Fitting a nanobody to a ribosomal protein from Bacillales

How does a binder grip a surface where greasy side chains, backbone polar groups and charges of both signs lie close together? Covering the greasy parts is generally favorable, but any polar group that loses its water needs a new partner. That is the problem posed by this site of helices, loops and a strand on an eL8/eL30/eS12/Gadd45 domain-containing ribosomal protein from Bacillales.

Target sequence: MMKSKWTSLLGLATRAGKVISGEELVVREVRSQKAKLVILSNDASANTSKKILDKCSHYHVPVHKVPDRYTLGHAIGKDARVTIAVMDAGFAKSLITLLDES

The binder is a 125-residue nanobody with three binding loops, CDR1 to CDR3. Its starting sequence: EVQLVESGGGLVQPGGSLRLSCAASGFDFSLASMSWVRQAPGKGLEWIGRIRLKGSAEYNPSLKSLVTISRDNSKNTLYLQMNSLRAEDTATYYCAKVWYYDGRNPYSLSPLGYWGQGTTVTVSS

This is the structural model for those sequences.
């Protein structure tokens, strides 16, 4: 299937070793200021969504929502993921631009 | 850190027009979606609209014909043009850095550190 521009770029960032996934790891890297962008699926639970959004707000880490956990998981070579963090500022800026237009 | 300073408010007669400005600093304005919100005296917050990084905007349907949001990324400045003003448009107008965009919940309010002190518009004869 054809991938969108942001999913393709996220795949590249993943192969470059610049993406982590999972709620605990994302929160850790947000707290340490190493996460440069957090992506959160629209179908994450209310508790997960609140936790991620609150942490990102507190530590001033940008957050963008995407349609669902399967779209996000497949972009990074997994089945499903409700949240990931991008660890590289260059990839993060490019992803923010693509996500803003989608 | 995030600093947003609104200006351009004041007294205007009904039917008049006004352009508000919001000077931004402390973040990369070109990478931030921005919004306008207003609060009439004694009322709750009313979302006006938001503008994307490259200038496309979406608006509260009840205000869409009265307002235009624009931005100048080279000047780190957000604008709100208001036309055909009425007494009910009397309010404090705030600009805000959009915290995140959620098409399913467009009224998401930004955290306190993400919006300005406001500028007051009074529409009166």
């Amino acid at each position: 299937m054809m991938k969108s521009k942001w999913t393709s770029l996220l795949g590249l960032a993943t192969r470059a070793g610049k993406v982590i996934s999972g709620e605990e790891l994302v929160v850790r890297e947000v707290r340490s200021q190493k996460a440069k962008l957090v992506i959160l699926s629209n179908d994450a639970s209310a508790n997960t969504s609140k936790k991620i959004l609150d942490k990102c707000s507190h530590y001033h880490v940008p957050v963008h929502k995407v349609p669902d956990r399967y779209t996000l998981g497949h972009a990074i070579g997994k089945d499903a993921r409700v949240t990931i963090a991008v660890m590289d500022a260059g990839f993060a800026k490019s992803l923010i631009t693509l996500l803003d237009e989608s | 850190e995030v600093q947003l300073v609104e200006s351009g408010g004041g007294l205007v007669q009904p039917g008049g027009s006004l352009r508000l400005s919001c000077a931004a600093s402390g973040f990369d304005f070109s990478l931030a979606s921005m919004s306008w919100v207003r609060q009439a005296p004694g009322k709750g917050l009313e979302w006006i609209g938001r503008i994307r990084l490259k200038g496309s905007a979406e608006y509260n349907p009840s205000l869409k014909s009265l307002v235009t949001i624009s931005r100048d990324n080279s000047k780190n400045t957000l604008y709100l043009q208001m036309n055909s003003l009425r007494a009910e448009d009397t309010a404090t107008y705030y600009c805000a850095k959009v915290w995140y965009y959620d098409g399913r919940n467009p009224y998401s309010l930004s955290p306190l550190g993400y919006w300005g002190q406001g500028t007051t518009v009074t529409v009166s004869s």

All structures and outcomes here are computed, and none comes from an assay. Numbering is sequential along each chain and follows no antibody scheme. Every mutation is in the binder, and each variant is built on and compared with the current lead, the best design so far.

If we change tyrosine 100 to phenylalanine, do we lose affinity? Prediction: No, affinity stays about the same. Either ring at this CDR3 position rests against the target's Leu53, Val63 and Lys65, so the hydroxyl seems dispensable here. Binder Arg50 gains a salt bridge to target Asp100, and binder Trp99 a backbone hydrogen bond to target Val63, without a net benefit. The starting design remains the lead.

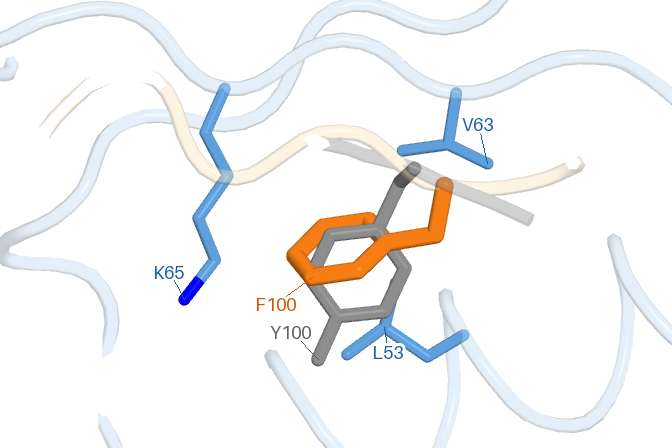
Tyrosine 100 to phenylalanine, with the old side chain in gray, the new one in orange and target Leu53, Val63 and Lys65 in blue. Only one of the repeated predictions is pictured each time, with dashes for its possible hydrogen bonds; the text goes by what most predictions agree on, which may be fewer bonds.

Is glycine 103 to aspartate beneficial, detrimental or neutral? Prediction: Beneficial. The CDR3 glycine has no lasting target contact, and aspartate only grazes target Ser102. The gains lie elsewhere: binder Tyr101 pairs its backbone with target Val63 and leans on target His64, while binder Lys54 forms a salt bridge with target Glu101. Replacing a flexible glycine may steady the loop alongside the target's strand. This variant becomes the current lead.

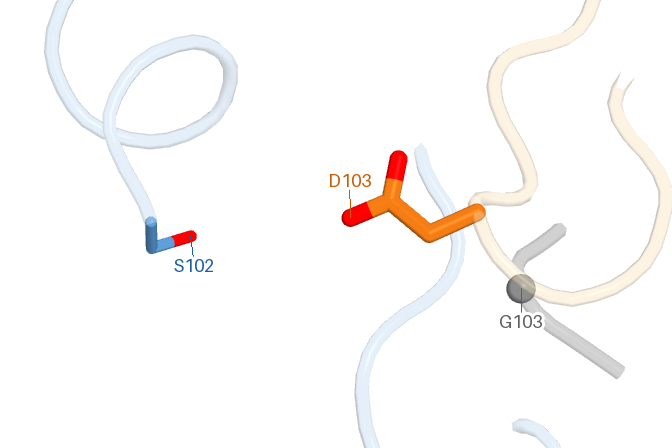
Glycine 103 to aspartate, beside target Ser102.

True or false: combining tyrosine 100 to phenylalanine, tyrosine 101 to glutamate and tyrosine 114 to arginine favors binding? Prediction: False; it strongly disfavors binding. In the lead, these CDR3 tyrosines cover the target's Leu53, His60 and the strand from Val63 to Lys65. The variant cannot be placed reliably on the target, so its contacts are unknown. Trading rings for charges may be costly, but no single mutation can be blamed.

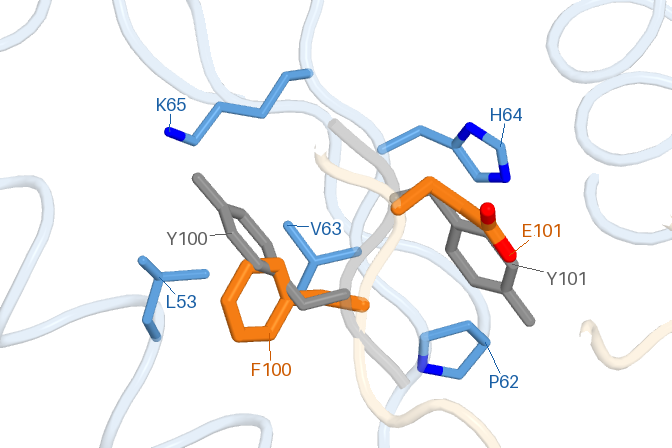
Tyrosine 100 to phenylalanine and tyrosine 101 to glutamate, with target Leu53 and Pro62 through Lys65.

Does changing arginine 104 to serine cost affinity? Prediction: Yes, affinity falls. Arg104 in CDR3 lies against target Asn42 and hydrogen bonds to it, whereas the short serine finds no steady partner. Reaching Asn42 apparently outweighs any repulsion between the arginine and the target's nearby Lys65.

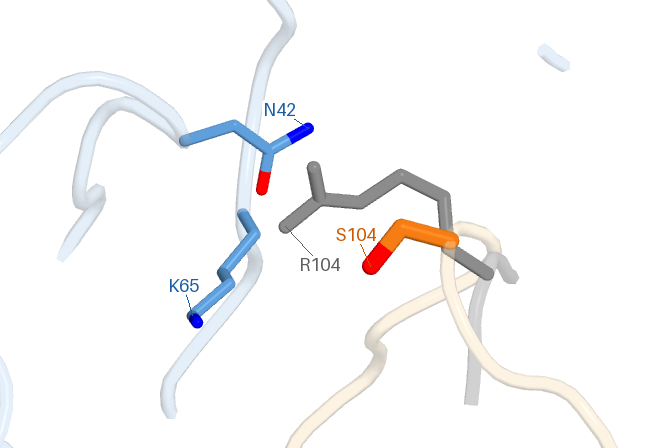
Arginine 104 to serine, with target Asn42 and Lys65.

Which label fits leucine 109 to isoleucine: beneficial, detrimental or neutral? Prediction: Detrimental. Neither side chain keeps contact with the target. Yet binder Tyr101 loses its backbone bonds to target Val63 and Lys65, and binder Asp102 no longer rests on that lysine. Isoleucine branches closer to the backbone, which may reshape CDR3.

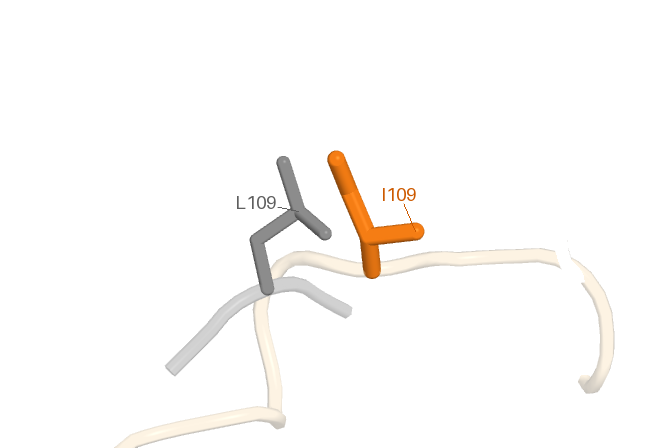
Leucine 109 to isoleucine, with no target residue near enough to draw.

True or false: tryptophan 99 to glutamine, tyrosine 100 to phenylalanine and proline 111 to leucine together favor binding? Prediction: True. The bulky Trp99 of CDR3 lies across target Leu53, Cys56, Ser57 and Val63. Glutamine instead hydrogen bonds to the backbone of target Cys56 and Val61, while keeping the main-chain bond to Val63. Binder Phe100 still covers target Leu53 and Val63, but trades Lys65 for Ser57.

Binder Leu111 gives up proline's faint touch on target Ser57, and binder Tyr114 loses its hydrogen bond to that serine's backbone. An amide serving the backbone and a ring covering the greasy patch looks like a good division of labor, though this variant cannot apportion credit. All three mutations join Asp103 in the current lead.

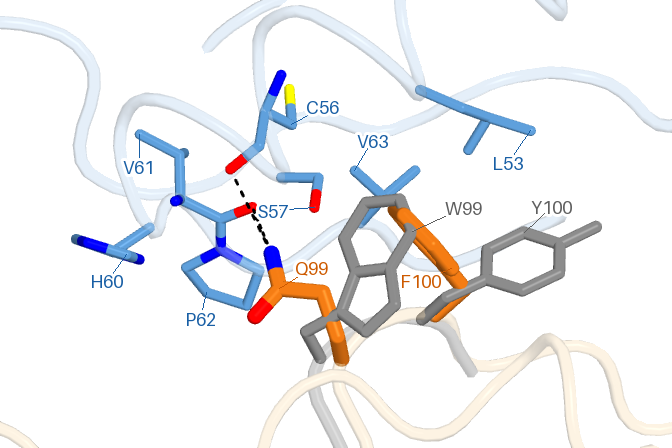
Tryptophan 99 to glutamine and tyrosine 100 to phenylalanine, with target residues including Leu53, Cys56, Ser57, Val61 and Val63.

If we now change glutamine 99 to phenylalanine, do we lose affinity? Prediction: Yes, affinity falls sharply. The ring touches target Cys56, Ser57 and Val63 but cannot replace the amide's hydrogen bonds. Binder Tyr101 also loses its hold on target Val63 and His64. Packing alone seems a poor substitute for satisfying the target's backbone.

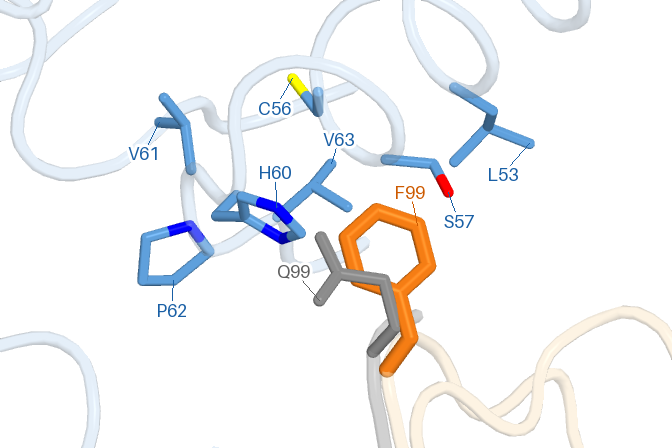
Glutamine 99 to phenylalanine, with target residues including Cys56, Ser57, Val61 and Val63.

Is arginine 52 to alanine beneficial, detrimental or neutral? Prediction: Strongly detrimental. Arg52 in CDR2 lies against target Asp100 and hydrogen bonds to its backbone. With alanine, no dependable arrangement of the complex emerges, suggesting that the long arginine helps anchor this side of the interface.

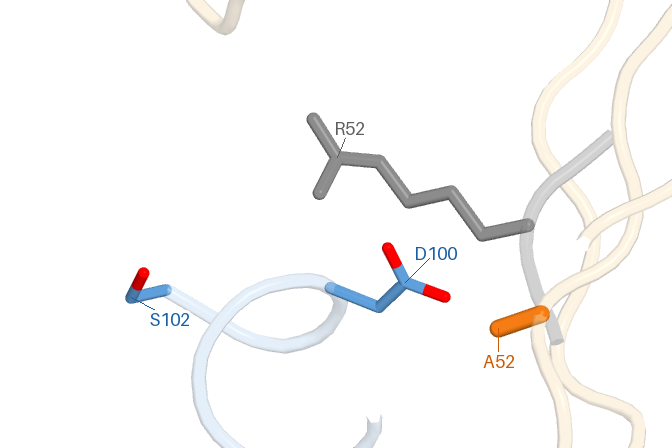
Arginine 52 to alanine, with target Asp100 and Ser102.

True or false: glutamate 58 to leucine, glutamine 99 to asparagine and phenylalanine 100 to tyrosine together improve on the current lead? Prediction: False; they greatly weaken binding. Position 58 in CDR2 has no steady target contact either way. Binder Asn99, a carbon shorter than glutamine, loses the hydrogen bonds and only brushes target Ser57, Pro62 and Val63, while binder Tyr100 leaves Ser57. Polar links from binder Lys54, Tyr101 and Arg104 also break. Shorter reach is a plausible cause, but the mutations are not separated here.

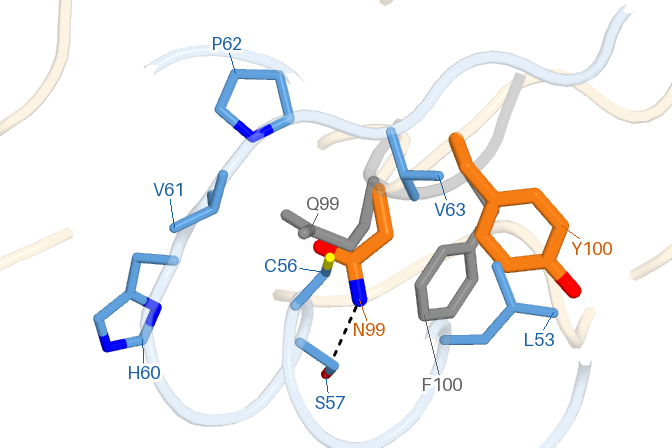
Glutamine 99 to asparagine and phenylalanine 100 to tyrosine, with target residues including Leu53, Ser57, Pro62 and Val63.

Do we lose affinity by changing arginine 104 to glycine? Prediction: Yes, a great deal. The contact with target Asn42 disappears, and binder Phe100 shifts from target Ser57 to Lys65. Besides removing the side chain, glycine may loosen CDR3.

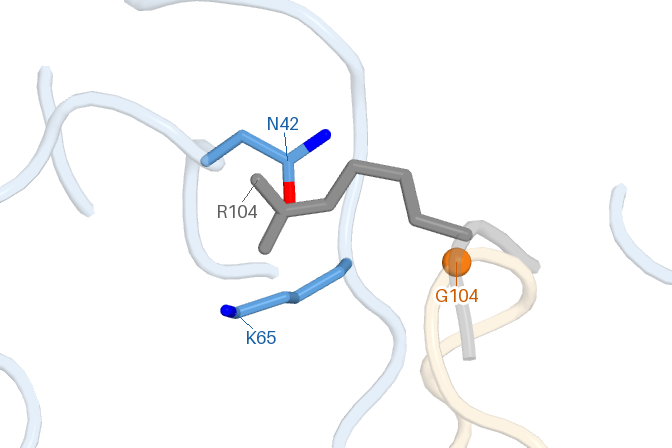
Arginine 104 to glycine, with target Asn42 and Lys65.

Taken alone, is phenylalanine 100 to tyrosine beneficial, detrimental or neutral? Prediction: Strongly detrimental. The ring keeps target Leu53 and Val63 but moves from Ser57 to Lys65, and binder Tyr101 loses its backbone bond to target Val63. New contacts from binder Gln99 and Tyr114 to target Ser57 do not compensate. The two rings fare alike in the starting design, so the preference for phenylalanine appears to depend on the surrounding mutations.

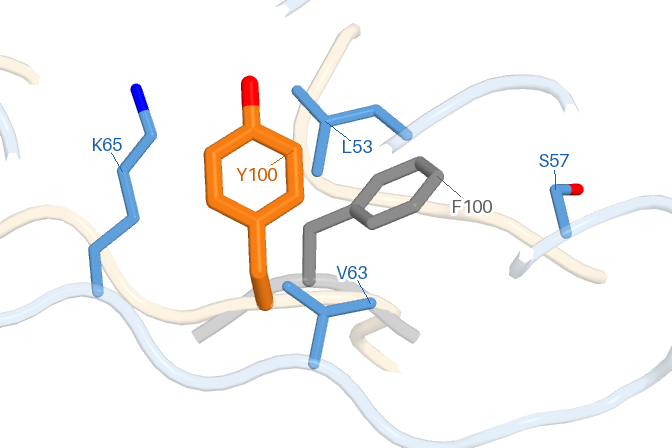
Phenylalanine 100 to tyrosine, with target Leu53, Ser57, Val63 and Lys65.

True or false: tyrosine 101 to isoleucine favors binding? Prediction: False; binding is much weaker. Isoleucine preserves the backbone bonds to target Val63 and Lys65 and still meets His64. Nearby, binder Gln99 loses its main-chain bond to target Val63 and settles against Ser57. A branched side chain may fit less well than a flat ring, but these shifts only partly explain the drop.

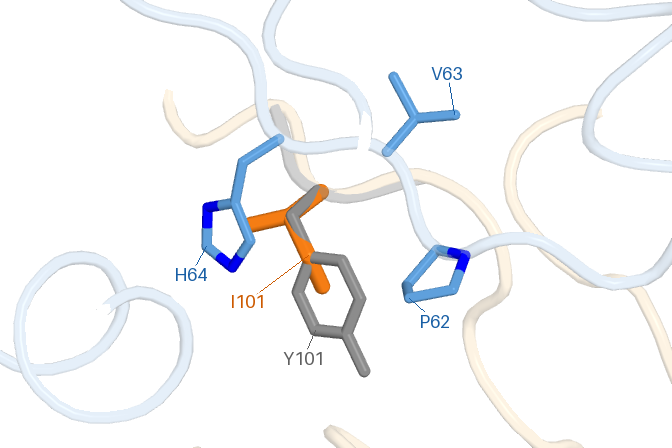
Tyrosine 101 to isoleucine, with target Pro62, Val63 and His64.

If we change arginine 52 to histidine, does affinity suffer? Prediction: Yes, severely. Histidine still touches target Asp100 and hydrogen bonds to it, but the bond to its backbone is gone. Being shorter and mostly uncharged, histidine probably suits this acidic helix end less well.

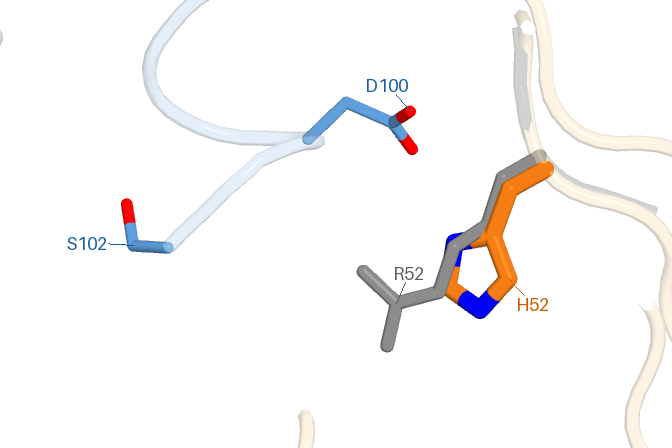
Arginine 52 to histidine, with target Asp100 and Ser102.

Which label fits arginine 104 to asparagine: beneficial, detrimental or neutral? Prediction: Detrimental. Asparagine only skims target Asn42, and binder Asp102 loses its salt bridge to target Lys65. As with serine, polarity without arginine's length seems insufficient.

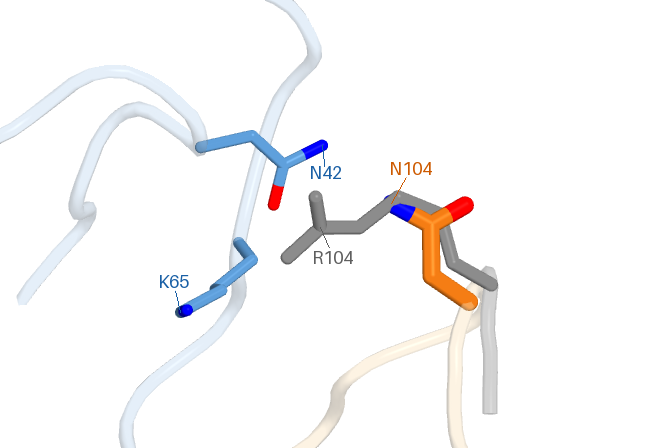
Arginine 104 to asparagine, with target Asn42 and Lys65.

True or false: proline 106 to tyrosine favors binding? Prediction: True. Neither residue at this CDR3 position steadily touches the target, so contacts do not explain the gain. Releasing proline's constraint on the backbone may let the loop settle more comfortably. Tyr106 is carried forward in the current lead.

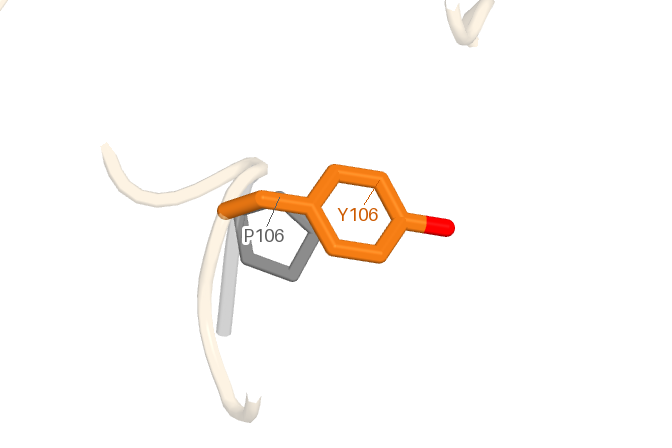
Proline 106 to tyrosine, with no target residue near enough to draw.

If we combine arginine 52 to lysine, glutamine 99 to phenylalanine and arginine 104 to serine, do we lose affinity? Prediction: Yes, affinity falls steeply. Binder Lys52 touches target Asp100 without bonding to its backbone, binder Phe99 replaces hydrogen bonds with packing, and binder Ser104 loses target Asn42. The latter two mutations each hurt an earlier lead on their own, so lysine's share is unknown.

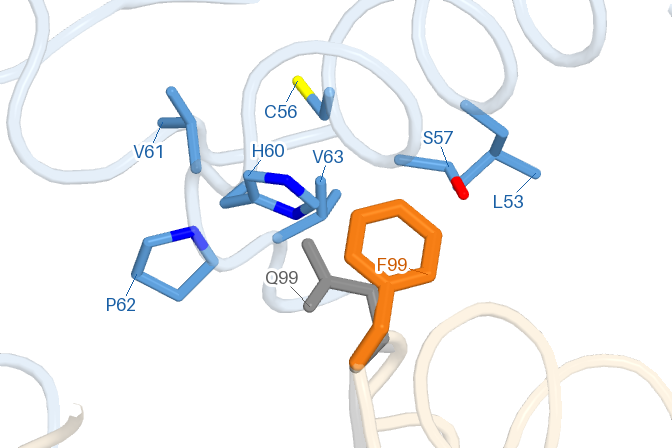
Glutamine 99 to phenylalanine, shown with target residues including Cys56, Ser57 and Val63.

Is tyrosine 101 to phenylalanine beneficial, detrimental or neutral? Prediction: Strongly detrimental. The backbone still pairs with target Val63 and Lys65, and the ring still rests on His64. Only the hydroxyl is missing, and the contacts do not reveal why it matters.

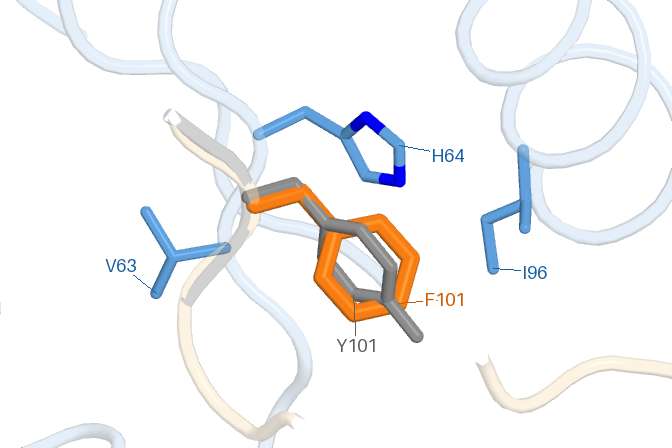
Tyrosine 101 to phenylalanine, with target Val63, His64 and Ile96.

True or false: changing the binder's leucine 53 to valine favors binding? Prediction: False; it strongly disfavors binding. Both residues at this CDR2 position touch target Asp100 and hydrogen bond to it through their own backbone. Valine may fill the space less well, but the unchanged contacts leave the loss unexplained.

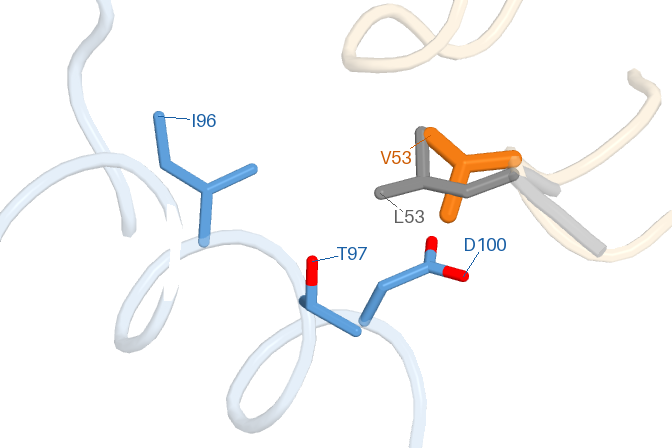
Binder leucine 53 to valine, with target Ile96, Thr97 and Asp100.

Do leucine 31 to valine, aspartate 102 to glutamate and arginine 104 to asparagine together cost affinity? Prediction: Yes, a great deal. In CDR1, the smaller Val31 keeps target Lys93 but loses Ile96. Binder Glu102 preserves the salt bridge to target Lys65, while binder Asn104 lets go of target Asn42. A new salt bridge from binder Asp28 to target Lys93 does not rescue the variant. Asn104 is unfavorable alone in an earlier lead, but the other mutations' roles remain unresolved.

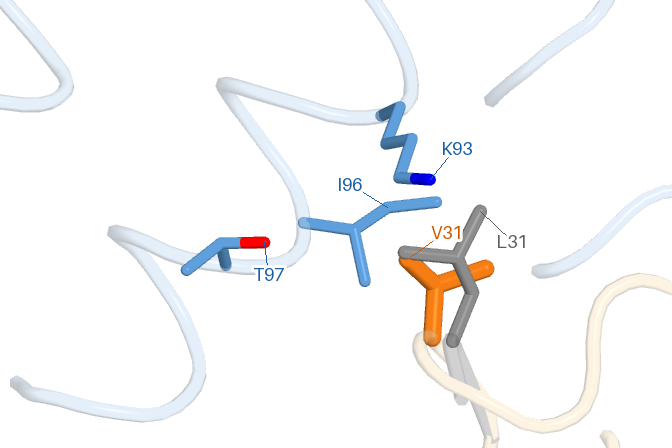
Leucine 31 to valine, with target Lys93, Ile96 and Thr97.

The best design overall carries tryptophan 99 to glutamine, tyrosine 100 to phenylalanine, glycine 103 to aspartate, proline 106 to tyrosine and proline 111 to leucine, all in CDR3. It is predicted to bind far better than the start, with a confidently modelled interface.

Final sequence: EVQLVESGGGLVQPGGSLRLSCAASGFDFSLASMSWVRQAPGKGLEWIGRIRLKGSAEYNPSLKSLVTISRDNSKNTLYLQMNSLRAEDTATYYCAKVQFYDDRNYYSLSLLGYWGQGTTVTVSS

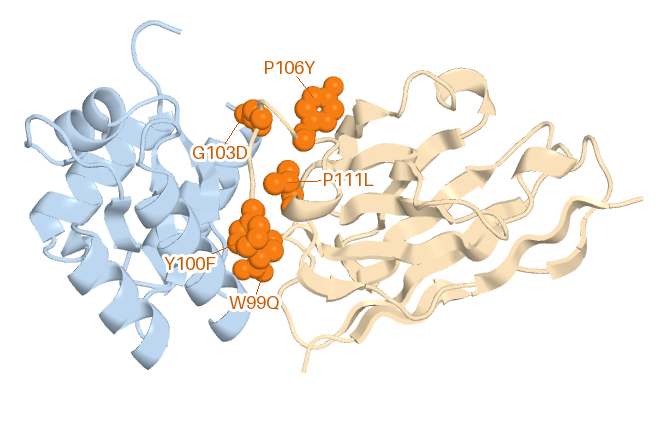
The final complex, with the target in pale blue, the binder in pale orange and side chains that differ from the start as orange spheres.

The predictions favor a CDR3 that pairs its backbone with the target's strand at Val63 and Lys65. Along it, they favor glutamine at 99 to reach the backbone of target Cys56 and Val61, phenylalanine beside it over target Leu53, Ser57 and Val63, and tyrosine at 101 against target His64. A long arginine at 104 reaches target Asn42. Binder Asp102 and Tyr114 meet target Lys65 and His60 respectively, though neither is tested alone.

On the target's terminal helix, the predictions favor binder Arg52 and Leu53 around target Asp100, flanked by binder Lys54 at target Glu101 and binder Leu31 at target Lys93 and Ile96. They also favor binder Asp103, Tyr106 and Leu109, which may shape the loop. They argue against shortening the binder's arginines at 52 and 104, putting phenylalanine at 99, or assuming that a similar side chain is safe: adding a hydroxyl at 100 in the remodelled loop, removing one at 101 or trimming the leucine at 53 each carries a large predicted cost.